# Mutations at an antibody interface with SsrA-binding protein

The surface that the binder covers on bacterial SsrA-binding protein comprises the N-terminal segment, the adjoining strands and a neighbouring helix and loop, where hydrophobic side chains lie among charged ones. The binder is an antibody Fv, and residues are numbered sequentially along each chain rather than by an antibody convention. All structures and binding outcomes here are computed predictions, not experimental measurements.

Target sequence: MNVYAENKKALHEFEVQETLEAGIELLGIEVKSVRSHKISLVGSYIFPRHGEVWLVGATIAPYQPNNTPKDYEQTRERKILLRKQEIQYLIGKFSTKGLTLLPLRVYNKNNRIKLLIAVARKFKKHDKRERMKERETHRTVERTLKEI

Starting Fv: VH: EVQLQQSGPELVQPGASVKISCKTSGYNFKYLVMHWVKQSHGKSLEWIGGIDIFTGEISYKQSFKDKATLTVDKSSSTAYMELNSLTSEDSAVYYCATFFFAYWGQGTLVTVSA VL: DILLTQSPAILSVSPGERVSFSCRASQSVDHVLHWFQQRINGSPRLLIEYTSKLESGIPSRFSGSGSGTDFTLTINSVESEDIADYYCQQGSSDTPTFGSGTKLEIK

Modelled complex:
């Protein structure tokens, strides 16, 4: 199977309103790790910073620990590869009260490692229902994946 | 809470086909990867294949490539596995599972009569 | 395919005893090794993912360790509800495989 990681708690705890497909800026040594399913999205989230969007808290274990630089950090922040317009869109959604940005899955598409990002709302009885008076149309944005 | 509800037991004749259903509730079906697993009596679990419902991509273990066919019906949140040309070697319990086997259906017993 | 060999095939212990289950892989699976419990007439139940991460709702008496090709599931103090078959499963390749299983019996 060409799905390397899934965020099961994110999908259990949140209502997904919208998704975007993105790339991840990976180190060469991380590409092999990801394709060997050595990536975890547990506790991870998406965070905008200084005009870019970052995957924070994801763990990528070394493919060959003895051949990995000593200063490699498994939980290092990783830049998400999106079109400029998509970045601006996500920044706007991040600034919206009650919404959060989450990674849903890491997978292979056409021999490229991709990240599916959700714009989601954690379930809360009153506040969630008021903001969800009319549901937004669910969509997927297709993009060319950039390899590292 | 994610639940996977499978169709009931099947007693079938050799050479026939059977279609097992796996209905998902408590979760957003379109983002799942649904796996199927065979467990013969007194034997270990054997992965048959999986369908990525989001991308539509289907993968089979080589030994099941000509035996099993995986499909989905998104409108009913139901995944299906069809087994063709049944023999006594196909008698087993069949499971659906999702989230890298974190959630399992209750199993479907298929018995192929001699 | 990556072969997972579990030993012994059967463990028979008294309540309260510590028990360990062994799983060996035919090639390195790094940390991508998971453990399942299957009670009689039940579906498999995920206990531990990625070698040592305890699944939510699983009692703390369960733990896992190992890396590469050698992995261990441990129950610190066995209880009667732990009567089951136990399987390891590797997810490091695109073709997941399961171990041969170990049956736990309680005297």
């Amino acid at each position: 199977m060409n799905v390397y990681a899934e965020n099961k708690k994110a999908l259990h705890e949140f209502e997904v309103q919208e998704t975007l497909e993105a790339g991840i800026e990976l180190l060469g040594i991380e590409v092999k790790s990801v394709r060997s399913h050595k990536i975890s999205l547990v506790g991870s989230y998406i965070f905008p910073r200084h005009g870019e969007v970052w995957l924070v808290g994801a763990t990528i274990a070394p493919y060959q620990p003895n051949n990995t630089p000593k200063d490699y950090e498994q939980t290092r922040e990783r830049k998400i590869l999106l079109r400029k317009q998509e970045i601006q869109y996500l920044i706007g959604k991040f600034s919206t009260k009650g919404l959060t940005l989450l990674p849903l899955r890491v997978y292979n598409k056409n021999n490229r490692i991709k990240l599916l990002i959700a714009v989601a709302r954690k379930f809360k009885k009153h506040d969630k229902r008021e903001r969800m008076k009319e549901r937004e149309t669910h969509r997927t944005v297709e993009r060319t994946l950039k390899e590292i | 809470e994610v639940q996977l509800q499978q169709s009931g037991p099947e007693l079938v004749q050799p050479g026939a086909s059977v279609k097992i259903s796996c209905k998902t509730s408590g979760y957003n079906f379109k983002y799942l990867v649904m796996h199927w697993v065979k467990q013969s009596h007194g034997k270990s679990l054997e992965w048959i294949g999986g369908i990525d419902i989001f991308t539509g991509e289907i993968s089979y273990k080589q030994s099941f490539k000509d035996k099993a066919t995986l499909t989905v019906d998104k409108s009913s949140s139901t995944a299906y596995m069809e087994l063709n040309s049944l023999t006594s070697e196909d008698s087993a319990v069949y499971y659906c599972a999702t989230f890298f086997f974190a959630y399992w259906g209750q199993g479907t017993l298929v018995t192929v009569s001699a | 395919d990556i072969l997972l060999t579990q030993s012994p095939a059967i463990l028979s212990v008294s309540p309260g005893e510590r028990v360990s289950f062994s799983c060996r892989a035919s090639q390195s699976v790094d940390h991508v090794l998971h453990w399942f419990q299957q009670r009689i007439n039940g579906s498999p139940r995920l206990l531990i993912e990625y070698t040592s991460k305890l699944e939510s709702g699983i009692p703390s008496r369960f733990s896992g360790s190992g890396s590469g090709t050698d992995f261990t599931l441990t129950i610190n103090s066995v209880e009667s509800e732990d009567i089951a078959d136990y399987y390891c499963q590797q997810g490091s390749s695109d073709t997941p495989t399961f171990g041969s299983g170990t049956k736990l019996e309680i005297k």

Each design mutates the incumbent, the best design so far, and is compared with it.

## 1. Heavy position 32

Heavy p.Leu32Asn, in CDR-H1, is predicted to bind worse than the starting Fv. Leucine only grazes target Arg105, and asparagine adds merely glancing contacts with target Glu6 and Leu11. The pose shifts: heavy Asn28 gains a main-chain hydrogen bond with target Leu11, while heavy Phe99 stops packing against target Glu6. Leucine may matter more for shaping the loop than for touching the target.

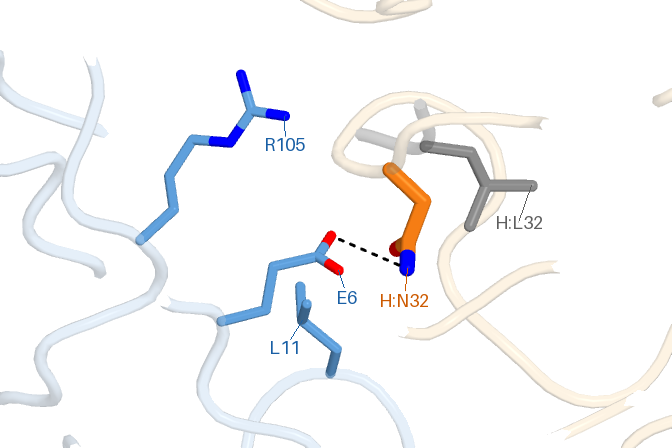
Heavy p.Leu32Asn beside target Glu6, Leu11 and Arg105, with the old side chain gray, the new one orange and target residues blue, as in all close-ups. Dashes in these pictures mark polar contacts in a single prediction; the description keeps to bonds found in a majority of the models.

## 2. Light positions 91 and 92

With light p.Gly91Asp/p.Ser92Asp, computed binding drops sharply. Both original CDR-L3 residues brush target His37, and the serine also skirts Arg35 and Ser36. The variant has no reliable pose. Adjacent carboxylates may be costly to shield from water here, but neither mutation is tested alone.

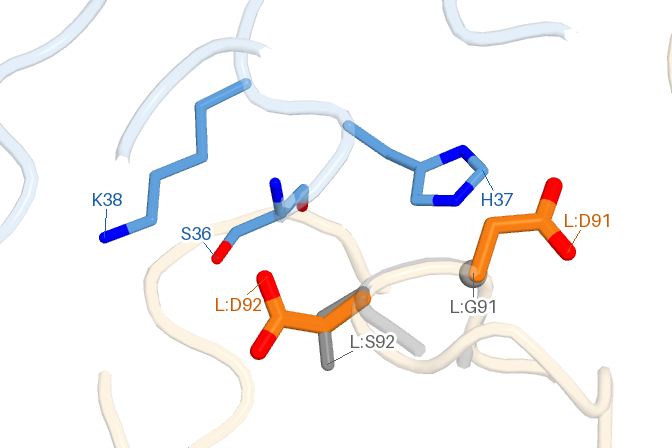
Light p.Gly91Asp/p.Ser92Asp, superimposed on the earlier pose, near target Ser36, His37 and Lys38.

## 3. Heavy position 59

Heavy p.Ser59Tyr is predicted to be helpful and becomes the incumbent. This CDR-H2 serine scarcely reaches target Met1, whereas tyrosine packs against it and hydrogen-bonds to the backbone of target Asn2. A ring tipped with a hydroxyl plausibly suits a terminus offering both a greasy side chain and free peptide groups. The pose shifts, and heavy Thr55 loses its packing against target Tyr107.

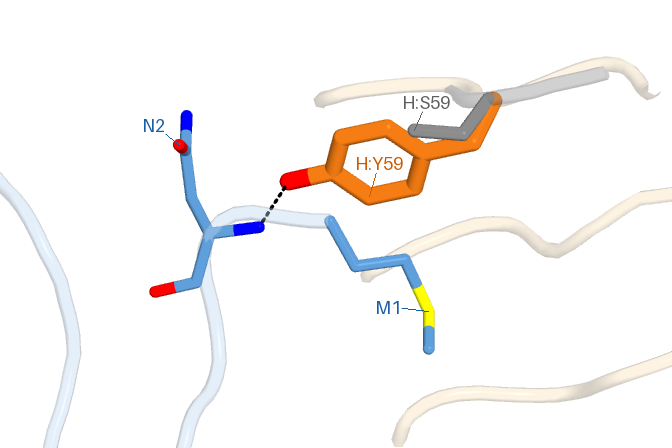
Heavy p.Ser59Tyr at target Met1 and Asn2, with the old binder superimposed on the new pose.

## 4. Heavy positions 52 and 100

Heavy p.Asp52Met/p.Phe100Arg scores far below the incumbent. Asp52, in CDR-H2, forms a salt bridge with target Arg105, while Phe100, in CDR-H3, lies against target Met1, Val3, Ala5 and Glu6. The pair removes that charge partner and puts a cation at a largely nonpolar patch. No dependable pose emerges, and either change could be responsible.

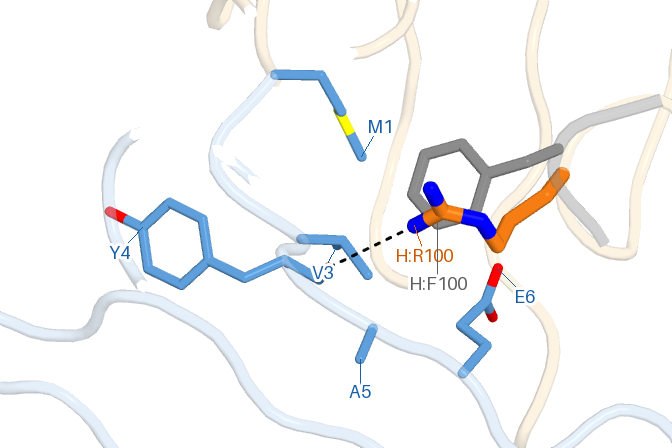
Heavy p.Phe100Arg beside the target segment from Met1 to Glu6.

## 5. Heavy positions 33 and 59

Heavy p.Val33Ile/p.Tyr59Leu is predicted to bind much worse. In CDR-H1, isoleucine packs against target Met1, Val3 and Arg105, where valine makes only faint contact. Leu59 still meets target Met1 but has no hydroxyl for the Asn2 backbone. Heavy Tyr31, His35 and Phe99 also lose packing against target Leu11, Met1 and Glu6, respectively, so the local gain may come at its neighbours' expense.

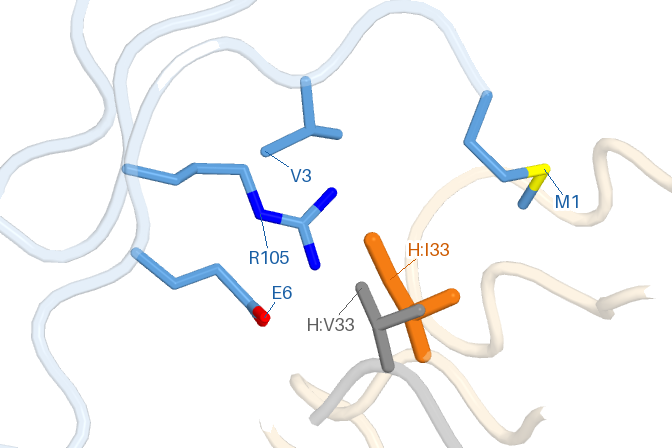
Heavy p.Val33Ile among target Met1, Val3, Glu6 and Arg105.

## 6. Light positions 50 and 91

Light p.Tyr50Phe/p.Gly91Phe is predicted to be very harmful. Tyr50, in CDR-L2, hydrogen-bonds to the backbone of target Ile39 and rests on Ser40; phenylalanine loses both and only skims target His37. Phe91 adds packing against target Met1 and His37, but heavy Phe99 leaves target Glu6. The missing hydroxyl, the bulk replacing glycine, or both may be at fault.

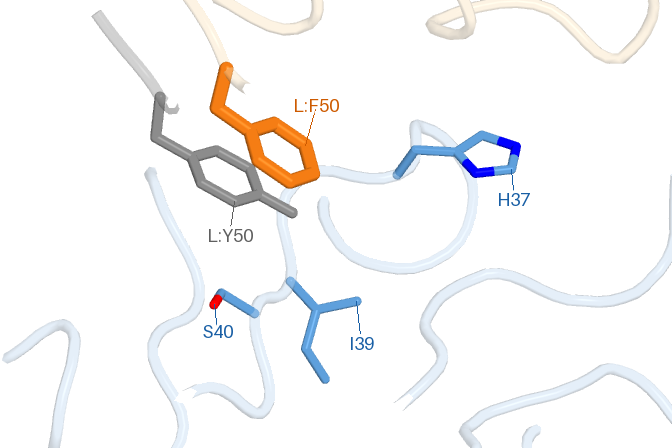
Light p.Tyr50Phe near target His37, Ile39 and Ser40.

## 7. Heavy position 31

Computed binding falls steeply with heavy p.Tyr31Ile. This CDR-H1 tyrosine covers target Leu11, Val16, Thr19 and Leu104, and its backbone hydrogen-bonds to target Arg105. With isoleucine, the model cannot place the Fv reliably. Hydrophobicity alone seems insufficient, probably because a shorter, branched side chain cannot span the same patch.

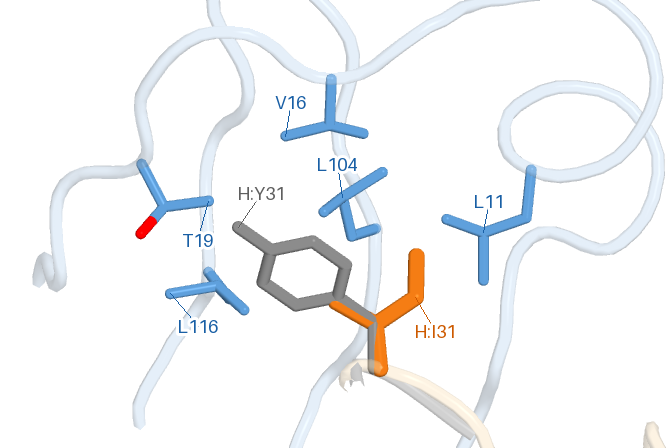
Heavy p.Tyr31Ile, superimposed on the earlier pose, with target Leu11, Val16, Thr19, Leu104 and Leu116.

## 8. Heavy positions 31 and 57

Heavy p.Tyr31Asn/p.Glu57Tyr scores well below the incumbent. A small amide replaces the ring over the target's Val16 patch, and CDR-H2 loses the glutamate that hydrogen-bonds to target Asn2. The pose is again uncertain. The result fits a need for a broad side chain at heavy 31, although the second mutation may contribute.

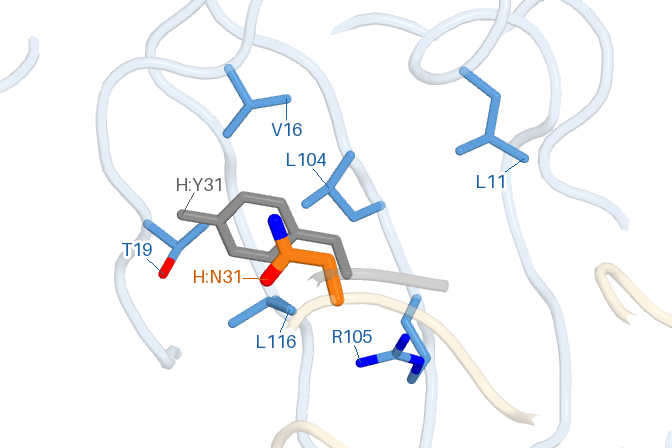
Heavy p.Tyr31Asn near target Leu11, Val16, Thr19, Leu104 and Arg105.

## 9. Light position 50

For light p.Tyr50Pro, computed binding goes down. Proline makes no lasting target contact, giving up tyrosine's hold on target Ile39 and Ser40. Light Val32 also loses target Lys38, and heavy Glu1 loses target His12, though light Asp94 gains a hydrogen bond to the target Met1 backbone. Both replacements at light 50 lack the hydroxyl, which suggests that its hydrogen bond is useful.

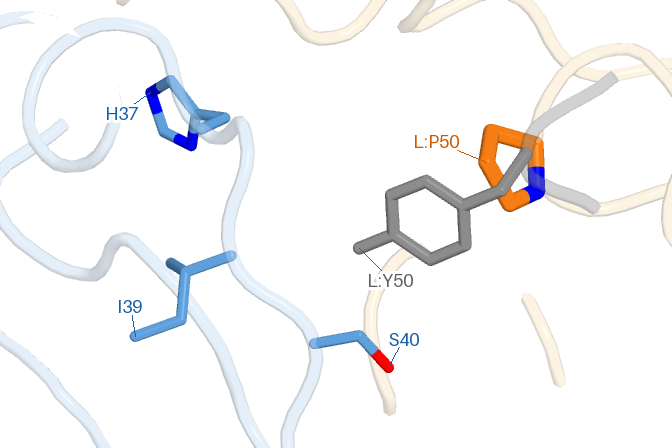
Light p.Tyr50Pro beside target His37, Ile39 and Ser40.

## 10. Heavy position 100

Heavy p.Phe100Met is predicted to be harmless, scoring about level with the incumbent, which stays. Methionine keeps the packing against target Ala5 and Glu6 but not Met1 and Val3. Heavy Phe99 loses target Glu6, while light Asp94 gains a hydrogen bond to the target Met1 backbone. The ring at heavy 100 appears dispensable.

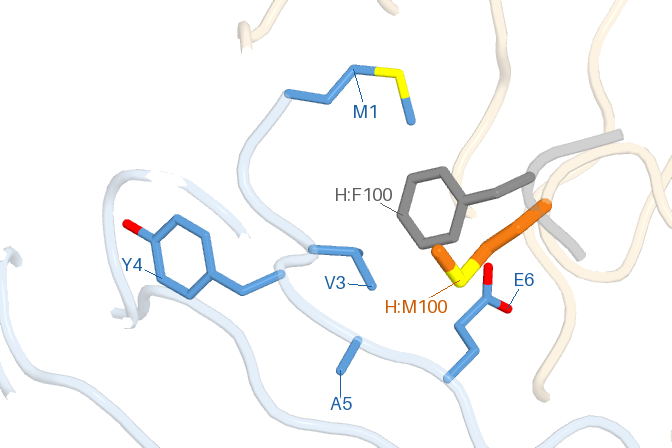
Heavy p.Phe100Met along target residues Met1 to Glu6.

## 11. Heavy positions 32 and 59

Heavy p.Leu32Glu/p.Tyr59Thr is predicted to bind far worse. Leu32 lies loosely near target Glu6, Leu11 and Arg105, and Tyr59 holds target Met1 and Asn2. The variant yields no trustworthy pose. Threonine is probably too short to stand in for tyrosine, and glutamate, like asparagine earlier, may unsettle CDR-H1; the effects cannot be separated.

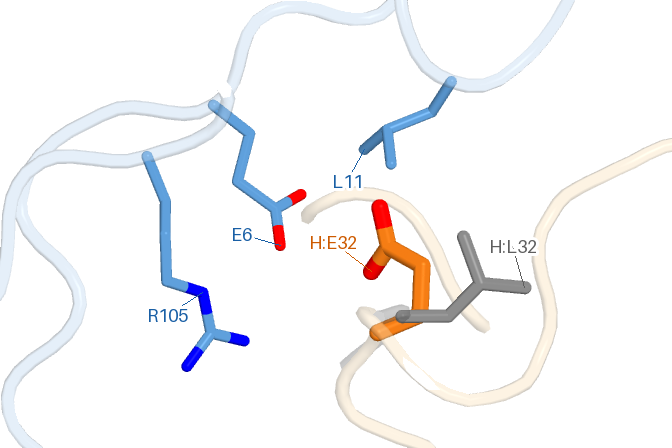
Heavy p.Leu32Glu near target Glu6, Leu11 and Arg105.

## 12. Heavy positions 28 and 100

Heavy p.Asn28Arg/p.Phe100Glu sends computed binding sharply down. Asn28, in CDR-H1, hydrogen-bonds to the backbone of target Leu11, Phe14 and Val16, a close fit that the much longer arginine is unlikely to reproduce. Glutamate meanwhile replaces a ring lying against target Glu6. The pose is unresolved, and this pair alone cannot apportion the loss.

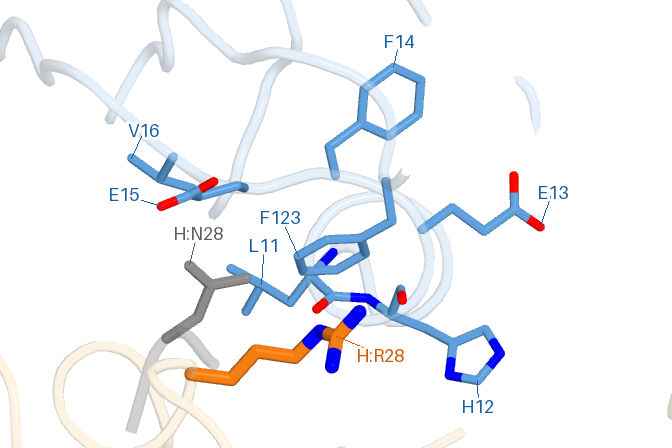
Heavy p.Asn28Arg, superimposed on the earlier pose, beside target Leu11 to Val16 and Phe123.

## 13. Heavy position 100 and light position 93

Heavy p.Phe100Leu/light p.Ser93Thr scores far below the incumbent. Leucine retains target Glu6 but loses Met1, Val3 and Ala5. In CDR-L3, threonine grazes target His37 just as serine does. Given that methionine also sheds contacts at heavy 100 and is tolerated, these changes do not readily explain so large a drop.

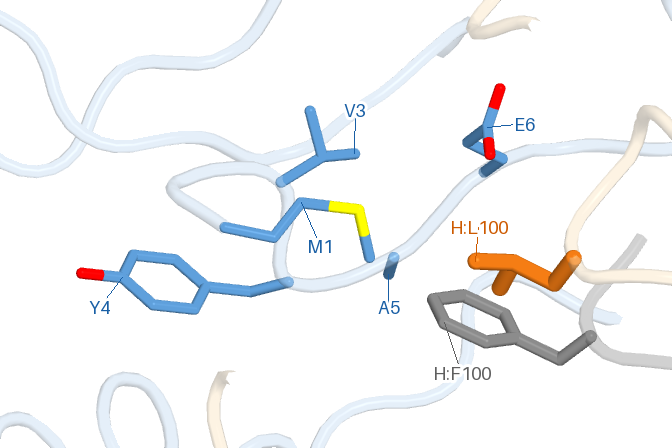
Heavy p.Phe100Leu next to target residues Met1 to Glu6.

## 14. Heavy positions 99 and 100

Heavy p.Phe99Leu/p.Phe100Glu is predicted to bind better, and both CDR-H3 mutations are carried forward. Leu99 keeps target Lys8 and Leu11 but releases Glu6. Glu100 gives up target Met1, Val3 and Ala5, yet packs against Glu6 and hydrogen-bonds to its backbone despite their like charges. Heavy Val33, heavy Tyr103 and light Lys53 gain packing against target Glu6, His12 and Val42, respectively.

Removing both rings may let the surroundings settle closer. Since Glu100 also occurs in design 12, its effect may depend on its partner, or that earlier loss may stem from heavy Arg28.

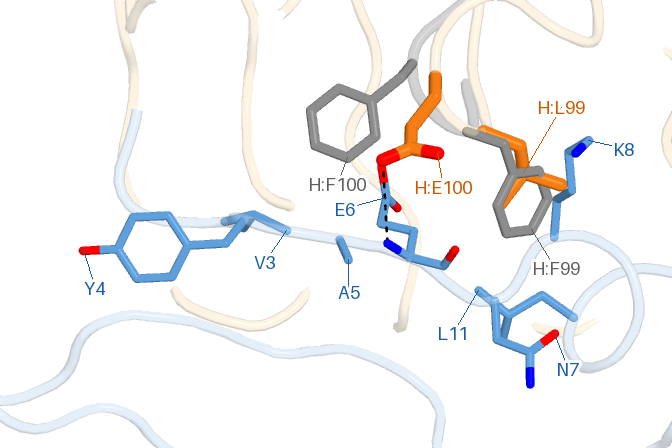
Heavy p.Phe99Leu/p.Phe100Glu along target residues Val3 to Lys8 and Leu11.

## 15. Heavy position 52 and light position 92

Heavy p.Asp52Phe/light p.Ser92Tyr scores above the incumbent and replaces it. Phe52 trades the salt bridge with target Arg105 for packing against target Met1, Val3 and Tyr107, a nonpolar group well suited to a ring. Tyr92 rests on target Ser36, which serine only brushes, and its backbone hydrogen-bonds to target Asn2.

As the pose shifts, heavy Tyr31 exchanges target Leu11 for Glu18 and the Gln17 backbone, heavy Val33 moves from target Glu6 to Arg105, and heavy Val2 loses target His12. The salt bridge appears replaceable, though neither mutation can claim the gain alone.

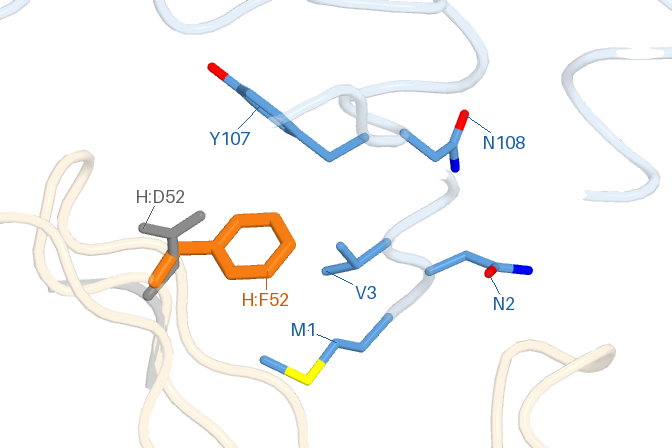
Heavy p.Asp52Phe with target Met1, Asn2, Val3, Tyr107 and Asn108, the old binder superimposed on the new pose.

## What the target favors

Design 15 is the best overall, with a confidently modelled interface and far better predicted binding than the start. It carries heavy p.Asp52Phe/p.Ser59Tyr/p.Phe99Leu/p.Phe100Glu and light p.Ser92Tyr.

Final Fv: VH: EVQLQQSGPELVQPGASVKISCKTSGYNFKYLVMHWVKQSHGKSLEWIGGIFIFTGEIYYKQSFKDKATLTVDKSSSTAYMELNSLTSEDSAVYYCATLEFAYWGQGTLVTVSA VL: DILLTQSPAILSVSPGERVSFSCRASQSVDHVLHWFQQRINGSPRLLIEYTSKLESGIPSRFSGSGSGTDFTLTINSVESEDIADYYCQQGYSDTPTFGSGTKLEIK

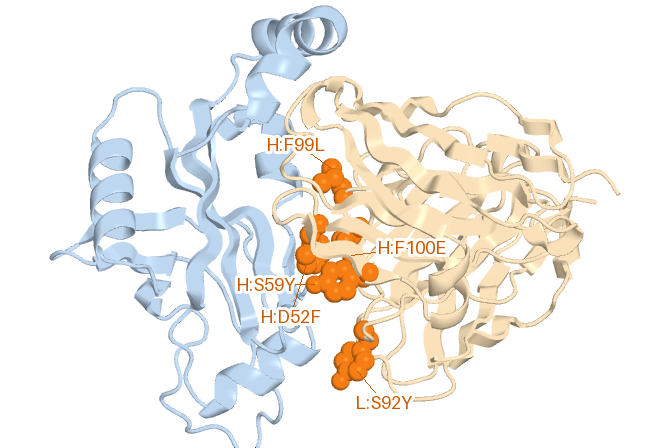
The final complex, with the target pale blue, the binder pale orange and side chains that differ from the start as orange spheres.

The predictions favor an aromatic surround for target Met1, supplied by heavy His35, Trp47, Phe52 and Tyr59, with heavy Phe52 and Phe54 also covering target Tyr107. Along the target strand around Val16, they favor tyrosine at heavy 31 and, less certainly, a compact amide at heavy 28 to bond with the backbone. In CDR-H3, leucine and glutamate together are preferred to the original phenylalanines.

On the light chain, the modelled interface uses acidic Asp30 and Glu49 against target Lys38 and Lys8, Tyr92 against target Ser36, and Asp94 to hydrogen-bond with the target's N-terminus. The predictions argue against removing the tyrosine at heavy 31 or light 50, making heavy 32 polar and, on evidence from paired mutations only, shortening heavy 59 or replacing light Gly91 with an acidic or bulky residue.